# Recognition of an Alistipes head-tail connector protein by a nanobody

The target was a head-tail connector protein from an uncultured Alistipes species: MMETPTPAFVTLTQLKRQCNVDYDDDDETLLAMGAAAEDTVIRMTNRPVAELVEAGDGRLPASLAQAVLILAGGFYAKREPDATLADVEWLIRPWQAI

The starting design was a nanobody, numbered here sequentially along its chain: QVQLQESGGGLVQPGGSLRLSCAASGDISSIHLMGWYRQSPGKQRELVATITYVGVPYHVYSVKGRFTISRENAKNAWYLQMNSLKPEDTGVYYCHAGDEDGRDSWGQGTQVTVSS

The predicted pose of the binder on its target:
């Protein structure tokens, strides 16, 4: 059984607050978008996660956590548009060999 | 409210081992983050290790390879296995829980003393 992707640091409560959602129907979508946003932001630092967690005293540093929430909110706002490879290339690029 | 109780501290010689335990009670369903911190004399409380809701552990550099955080969901507990203890590991160790709202709960602390 495939599990819904779940962010390690930001919470469903934070994601719902960011997106102004007060119902549960989108919980799995919010969690998946939060996980994608978290992966994107963390990889953009080009630092080991353990170093970020130490700097943030057990959590993500506040600016990175805010960046994750903003990015996830953007994903959520745009969840209906037709998607092309151009729309997602920036999510794929960190995994591409240099 | 989450209530946290540490146990397992004590006096140990350099090179020895201890296992700290944290038992959580109360509104435990809200726990999203679990950890261990320590406070050495004259210093600020510092992170030792954390384990996230998804079960991924993180250890600070100074204890990596010597300390291991783990959790036991069935008992609402998490642990810190401390091996190869050094005098600089001496301090009061606090268990920590973070909730869905970003609030922190702390135990009362357990003394760990590493001395010959």
């Amino acid at each position: 059984m495939m599990e819904t992707p779940t962010p390690a640091f930001v919470t469903l409560t934070q994601l719902k607050r960011q997106c102004n959602v007060d119902y549960d129907d989108d919980d799995e979508t919010l969690l998946a978008m939060g996980a994608a946003a978290e992966d994107t932001v963390i990889r953009m630092t080009n630092r080991p996660v353990a170093e970020l967690v130490e700097a943030g005293d057990g959590r993500l540093p506040a600016s990175l956590a805010q960046a994750v929430l903003i990015l996830a909110g953007g994903f959520y706002a745009k969840r209906e548009p037709d998607a092309t490879l151009a729309d997602v290339e920036w999510l794929i690029r960190p995994w591409q060999a240099i | 409210q989450v209530q946290l109780q540490e146990s397992g501290g004590g006096l140990v010689q350099p090179g020895g081992s201890l296992r700290l335990s944290c038992a959580a009670s109360g509104d435990i369903s809200s726990i999203h983050l679990m950890g261990w911190y320590r406070q050495s004399p004259g210093k600020q409380r510092e992170l030792v290790a954390t384990i996230t809701y998804v079960g991924v552990p993180y250890h600070v550099y100074s204890v990596k390879g010597r300390f291991t955080i783990s959790r036991e969901n069935a008992k609402n507990a998490w642990y810190l296995q401390m091996n190869s203890l050094k005098p600089e590991d001496t301090g009061v160790y606090y268990c920590h829980a973070g909730d869905e709202d970003g609030r922190d709960s702390w135990g009362q602390g357990t003394q760990v003393t590493v001395s010959s």

The site on the target comprised a loop from Thr6 to Thr11, the following helix bearing Gln14 and Arg17, a second helix bearing Val49, Ala50, Val53 and Glu54, and a loop from Asp57 to Arg59. All structures and binding changes came from a model's assessment of each variant's interface, not from measurement.

Each mutant was made from the working design, the best so far, and compared with it. Every replacement was in the nanobody.

## Glu100Thr

The Glu100Thr mutant underperformed the starting design in silico by a wide margin. Glu100, in CDR3, had rested against target Thr11 and hydrogen-bonded to it through the backbone. The mutant had no reliable pose. Threonine retains that backbone, so glutamate's reach or charge may have mattered.

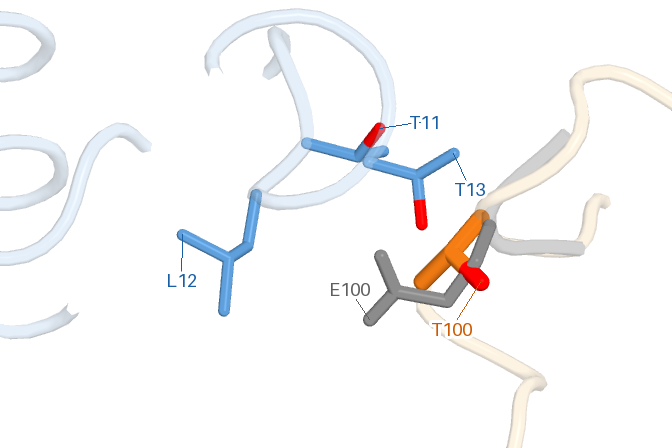
Glu100Thr laid onto the earlier pose, with the old side chain gray, the new one orange, and target Thr11, Leu12 and Thr13 blue. Throughout, dashed lines are the polar contacts of just the one model drawn; the text counts only contacts that most of the models share.

## Thr50Ser

Thr50Ser, in CDR2, underperformed severely in silico. Threonine had lain against target Gly58, and with serine the complex could not be modelled confidently. Glycine lets neighbors approach closely, and threonine's extra methyl may have filled that space.

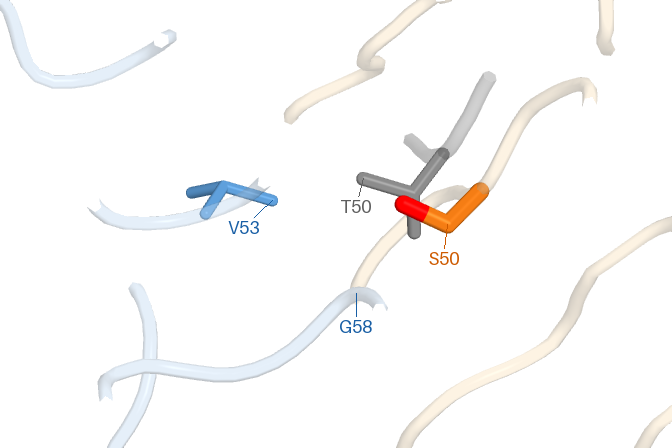
Thr50Ser with target Val53 and Gly58.

## Gly102Lys

With Gly102Lys in CDR3, the mutant underperformed in silico. Glycine had only grazed target Arg59, whereas lysine packed against it, and binder Glu100 gained a hydrogen bond to target Thr11. Bringing two positive charges together probably outweighed these additions.

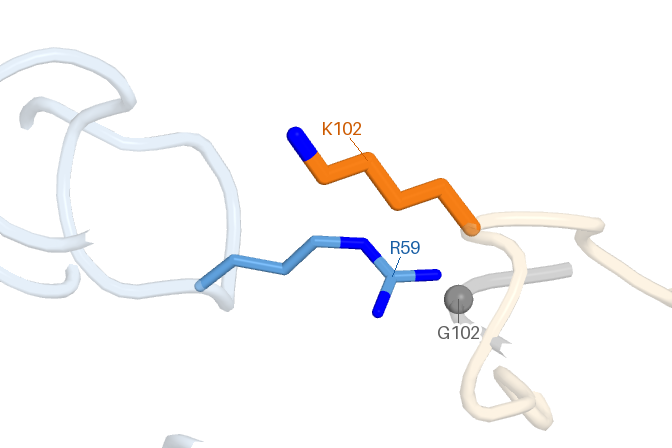
Gly102Lys with target Arg59.

## Leu33Val and Thr52Asp

Combining Leu33Val and Thr52Asp gave a mutant that greatly underperformed in silico. Leu33 in CDR1 had contacted target Arg59, and Thr52 in CDR2 had covered target Ala8 and Phe9. No dependable pose remained, and either the shortened side chain or the new charge could have been responsible.

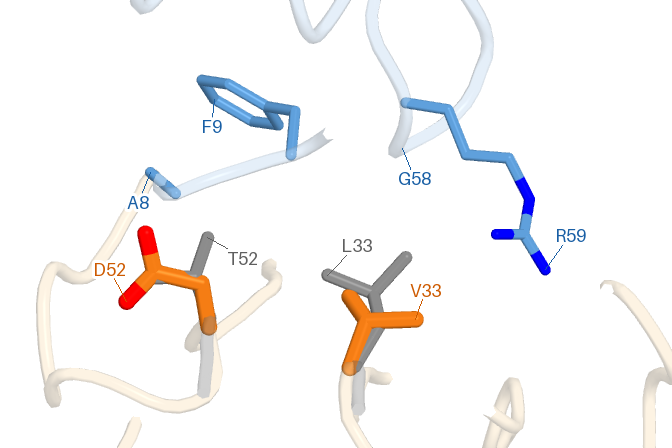
Leu33Val and Thr52Asp laid onto the earlier pose, with target Ala8, Phe9, Gly58 and Arg59.

## Asp104Leu

Asp104Leu fell far short, underperforming the working design in silico. This CDR3 aspartate had formed a salt bridge with target Arg59. Leucine cannot complement that charge, which plausibly explained why the mutant found no convincing placement.

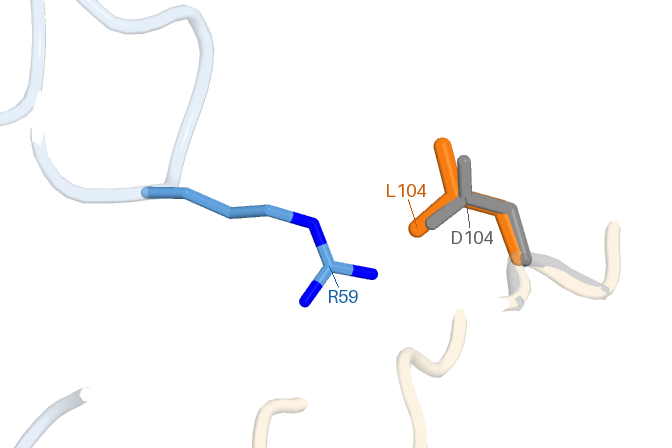
Asp104Leu laid onto the earlier pose, with target Arg59.

## Leu33Trp and Val54Trp

The mutant carrying Leu33Trp and Val54Trp underperformed heavily in silico. Leu33 had met target Arg59, while Val54 in CDR2 had sat against target Thr6 and Ala8. The new pose was uncertain. Either large indole ring might have crowded the interface.

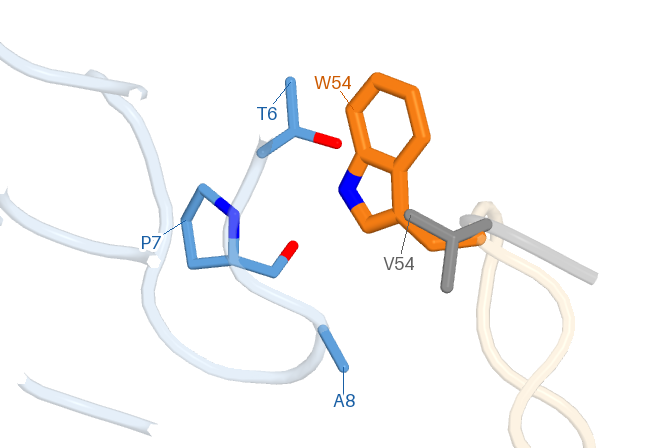
Val54Trp with target Thr6, Pro7 and Ala8.

## Tyr53His and Gly55Asp

Together, Tyr53His and Gly55Asp in CDR2 outperformed the starting design in silico, and this mutant became the working design. Histidine kept tyrosine's contact with target Thr6, and position 55 made no lasting contact before or after. Elsewhere, binder Tyr61 gained a backbone hydrogen bond to target Glu54, while binder Thr52 lost target Phe9. The loop may have settled differently, but neither replacement could be credited alone.

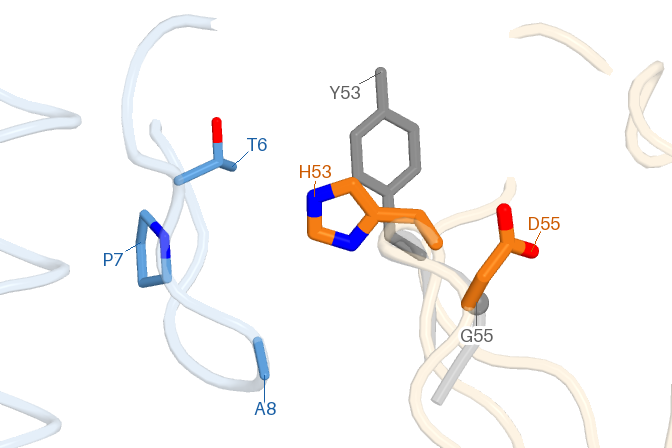
Tyr53His and Gly55Asp with target Thr6, Pro7 and Ala8.

## Tyr58Trp and Asp104Tyr

Tyr58Trp with Asp104Tyr underperformed the new working design drastically in silico. Tyr58 in CDR2 had packed against a nonpolar patch of target Phe9, Val49, Ala50 and Val53. The mutant could not be placed with confidence. Losing the salt bridge to target Arg59 might have sufficed, so tryptophan's fit remained unknown.

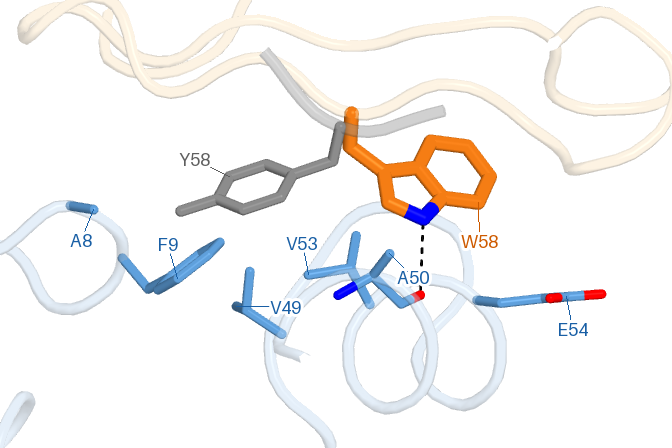
Tyr58Trp with target Ala8, Phe9, Val49, Ala50, Val53 and Glu54.

## His59Val and Asp104Gln

In silico, the His59Val and Asp104Gln mutant underperformed by a large margin. Binder His59, in CDR2, had merely brushed target Ala50, whereas Asp104 had paired with target Arg59. No trustworthy pose emerged. Glutamine is polar but neutral, suggesting that position 104 needed the charge itself, although Val59 may have contributed.

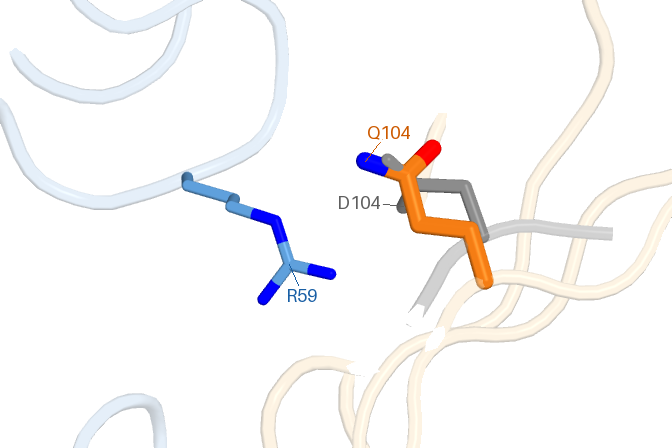
Asp104Gln with target Arg59.

## Thr52Asp

On its own, Thr52Asp sharply underperformed in silico. Threonine had rested on target Ala8, and the aspartate mutant lacked a credible pose. A carboxylate is costly to shield from water beside nonpolar groups, and this replacement could have accounted for the earlier result with Leu33Val.

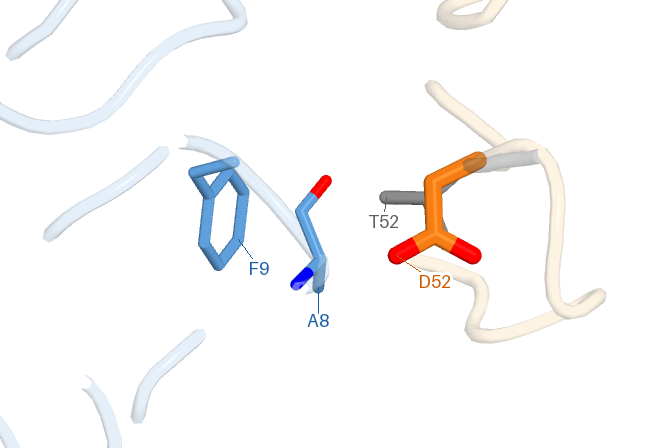
Thr52Asp laid onto the earlier pose, with target Ala8 and Phe9.

## Leu33Thr and Val56Leu

The pair Leu33Thr and Val56Leu outperformed the working design in silico and was carried forward. Thr33 gave up leucine's contact with target Arg59, while Leu56 in CDR2 just reached target Ala8, where valine had made no steady contact. Binder His32 exchanged a hydrogen bond to the target Phe9 backbone for packing against that residue, and binder Glu100 gained packing on target Thr11. These scattered shifts did not clearly explain the gain or assign it to either replacement.

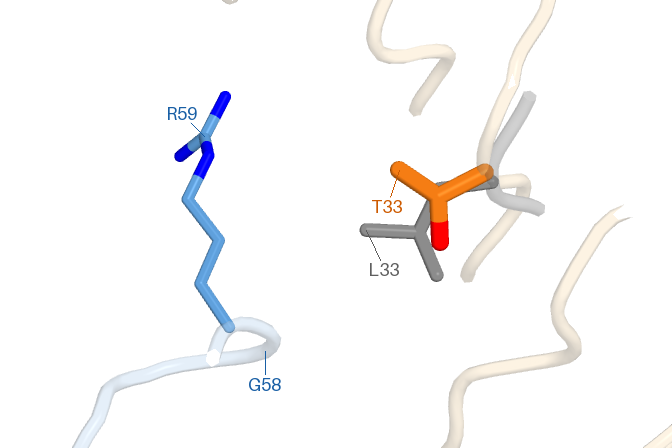
Leu33Thr with target Gly58 and Arg59.

## Val54Ile and Asp101Leu

Val54Ile combined with Asp101Leu underperformed very substantially in silico. Isoleucine preserved valine's contacts with target Thr6 and Ala8. In CDR3, however, the salt bridge from Asp101 to target Arg17 gave way to glancing contacts with target Thr13 and Arg17. The missing ion pair was the likelier cause, though it was not tested separately.

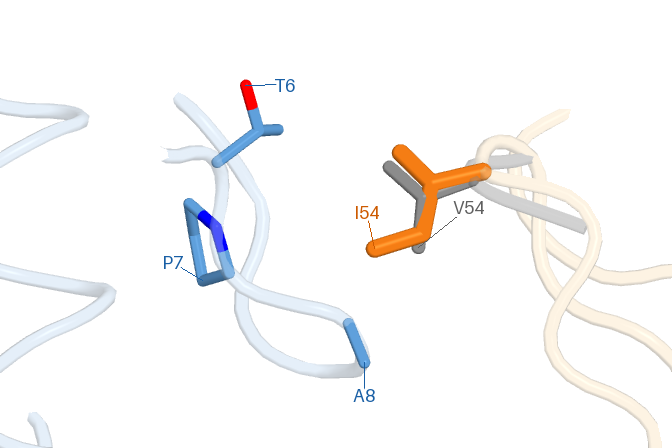
Val54Ile with target Thr6, Pro7 and Ala8.

## Val54Pro

The Val54Pro mutant greatly underperformed in silico. Valine had packed against target Thr6 and Ala8, but proline left the pose unresolved. Proline restricts the backbone and lacks an amide hydrogen, so it may have distorted CDR2.

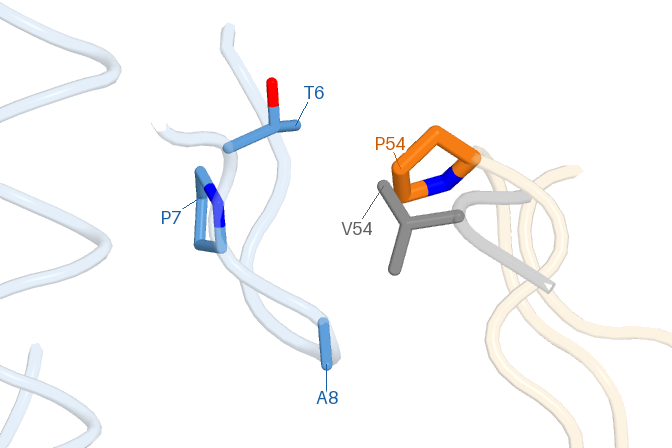
Val54Pro with target Thr6, Pro7 and Ala8.

## Gly102Leu

Gly102Leu outperformed the working design in silico and took its place. Glycine had by then acquired a backbone hydrogen bond to target Arg59. Leucine kept it and added packing against target Gln14, while binder Thr52 regained target Phe9. An uncharged side chain apparently filled available space without repelling the arginine.

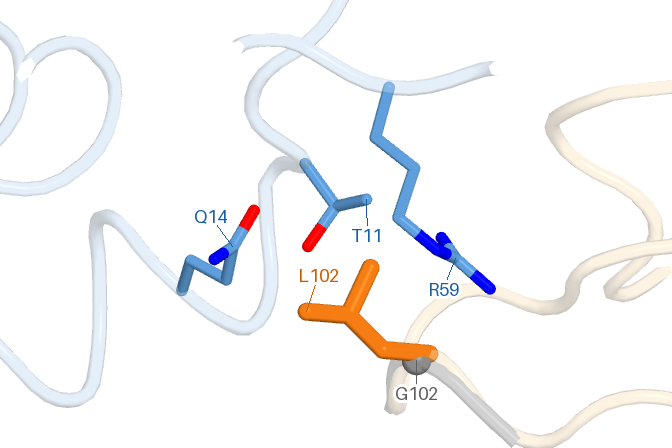
Gly102Leu with target Thr11, Gln14 and Arg59.

## Leu102Lys

Replacing that leucine, Leu102Lys underperformed steeply in silico. Lysine packed against target Thr11 and Gln14 and hydrogen-bonded to the target Phe9 backbone, but lost the backbone bond to target Arg59 and brought a like charge near it. Binder Leu47 gained contact with target Asp57, and binder Thr52 lost target Phe9. As with Gly102Lys, repulsion seemed to outweigh the new contacts.

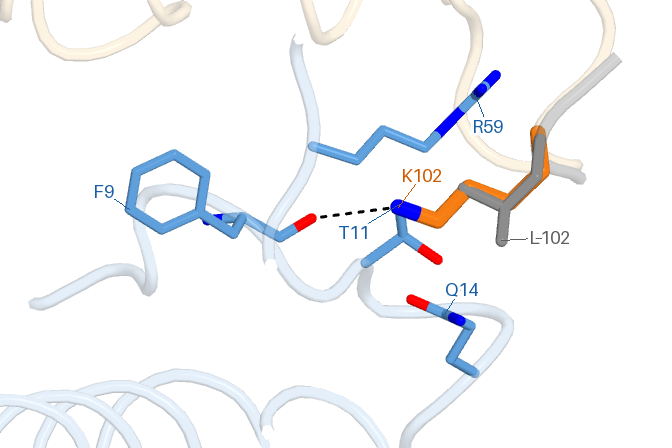
Leu102Lys with target Phe9, Thr11, Gln14 and Arg59.

## His32Tyr and Leu102Gly

The His32Tyr and Leu102Gly mutant underperformed by a long way in silico. In CDR1, tyrosine kept histidine's packing on target Phe9 and Thr11, added target Val10, and hydrogen-bonded to the backbone of target Pro7 and Val10. Binder His53 also engaged target Pro7 and Ala8. Gly102, however, held neither target Gln14 nor Arg59, and binder Thr52 lost target Phe9. Undoing the leucine probably contributed, leaving tyrosine's own effect unclear.

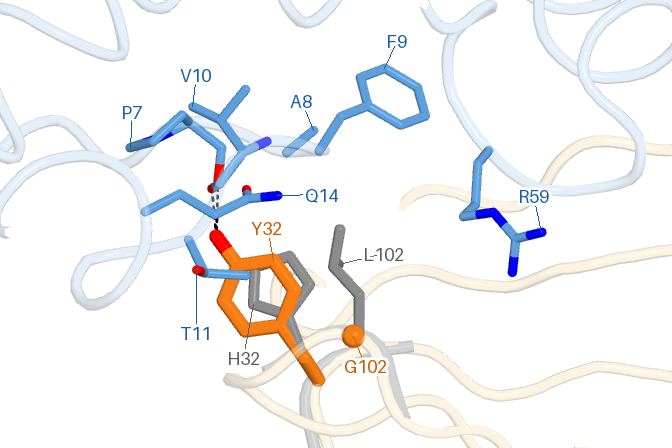
His32Tyr and Leu102Gly with target Pro7 to Thr11, Gln14 and Arg59.

## Thr52Arg and Arg103Gly

Thr52Arg paired with Arg103Gly underperformed severely in silico. Thr52 had covered target Ala8 and Phe9, while Arg103 in CDR3 had scarcely met target Arg59. No reliable arrangement was predicted. A long, charged residue may have suited the nonpolar patch poorly, or glycine may have loosened CDR3.

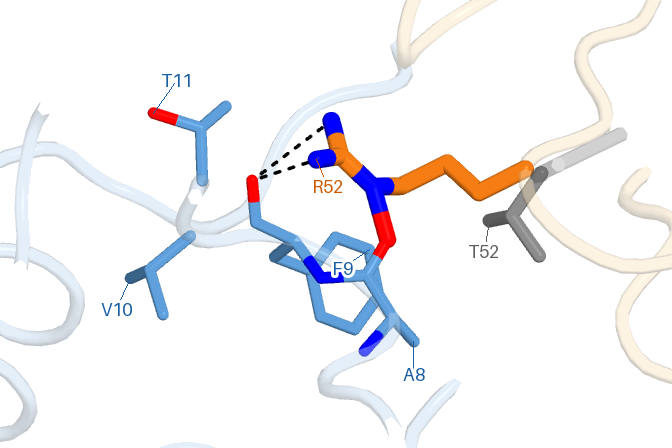
Thr52Arg with target Ala8, Phe9, Val10 and Thr11.

## His32Leu and Asp101Leu

With His32Leu and Asp101Leu, the mutant underperformed heavily in silico. His32 had lain against target Phe9 and Thr11, and Asp101 had paired with target Arg17. The complex could no longer be modelled confidently. Both mutants containing Asp101Leu fared poorly, pointing to that salt bridge without clearing His32Leu.

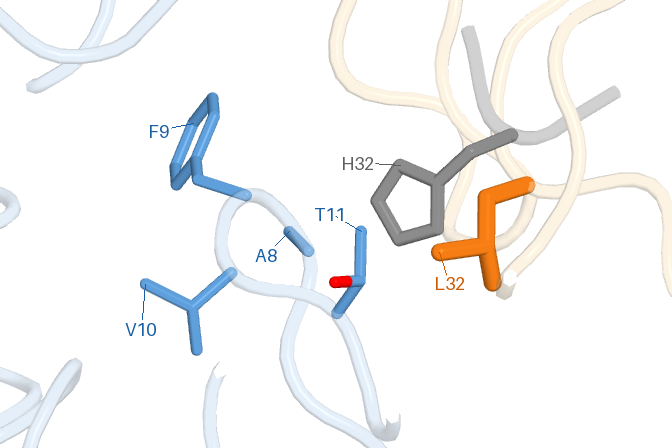
His32Leu with target Ala8, Phe9, Val10 and Thr11.

## The final design

The best design carried Leu33Thr, Tyr53His, Gly55Asp, Val56Leu and Gly102Leu. It far outperformed the starting design in silico, and its interface was predicted with confidence.

Its sequence was: QVQLQESGGGLVQPGGSLRLSCAASGDISSIHTMGWYRQSPGKQRELVATITHVDLPYHVYSVKGRFTISRENAKNAWYLQMNSLKPEDTGVYYCHAGDEDLRDSWGQGTQVTVSS

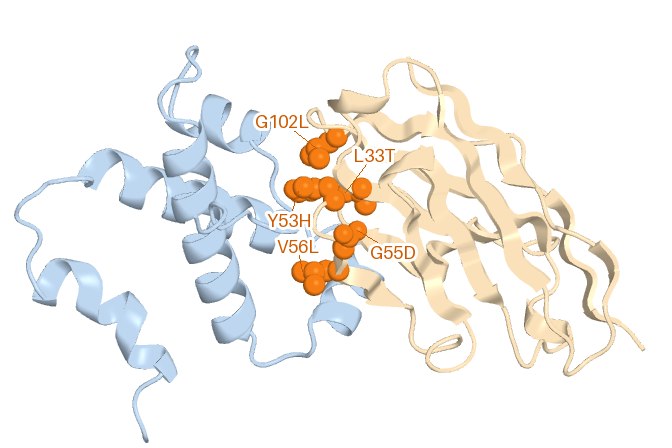
The final complex, with the target pale blue, the binder pale orange, and side chains that differ from the start as orange spheres.

## What the target wants from a binder

The predictions favored an acidic CDR3, with Asp101 facing target Arg17, Asp104 facing target Arg59, and Glu100 hydrogen-bonding along target Thr11 to Thr13. At binder position 102 they preferred leucine, which packed on target Gln14 while its backbone held target Arg59.

Along the target's Thr6 to Thr11 loop, the modelled interface relied on modest, largely uncharged side chains at binder His32, Thr52, His53 and Val54. Binder Tyr58 supplied an aromatic ring for the patch around target Phe9 and Val53. From the framework, Leu47 and Val60 packed against the second helix, while Tyr37 and Tyr61 hydrogen-bonded to target Asp57 and Glu54, respectively.

The predictions argued against removing the CDR3 acids, placing lysine at 102, putting a charge at 52 or proline at 54, and trimming Thr50 to serine. Added contacts did not improve predicted binding when they came with a like charge beside target Arg59.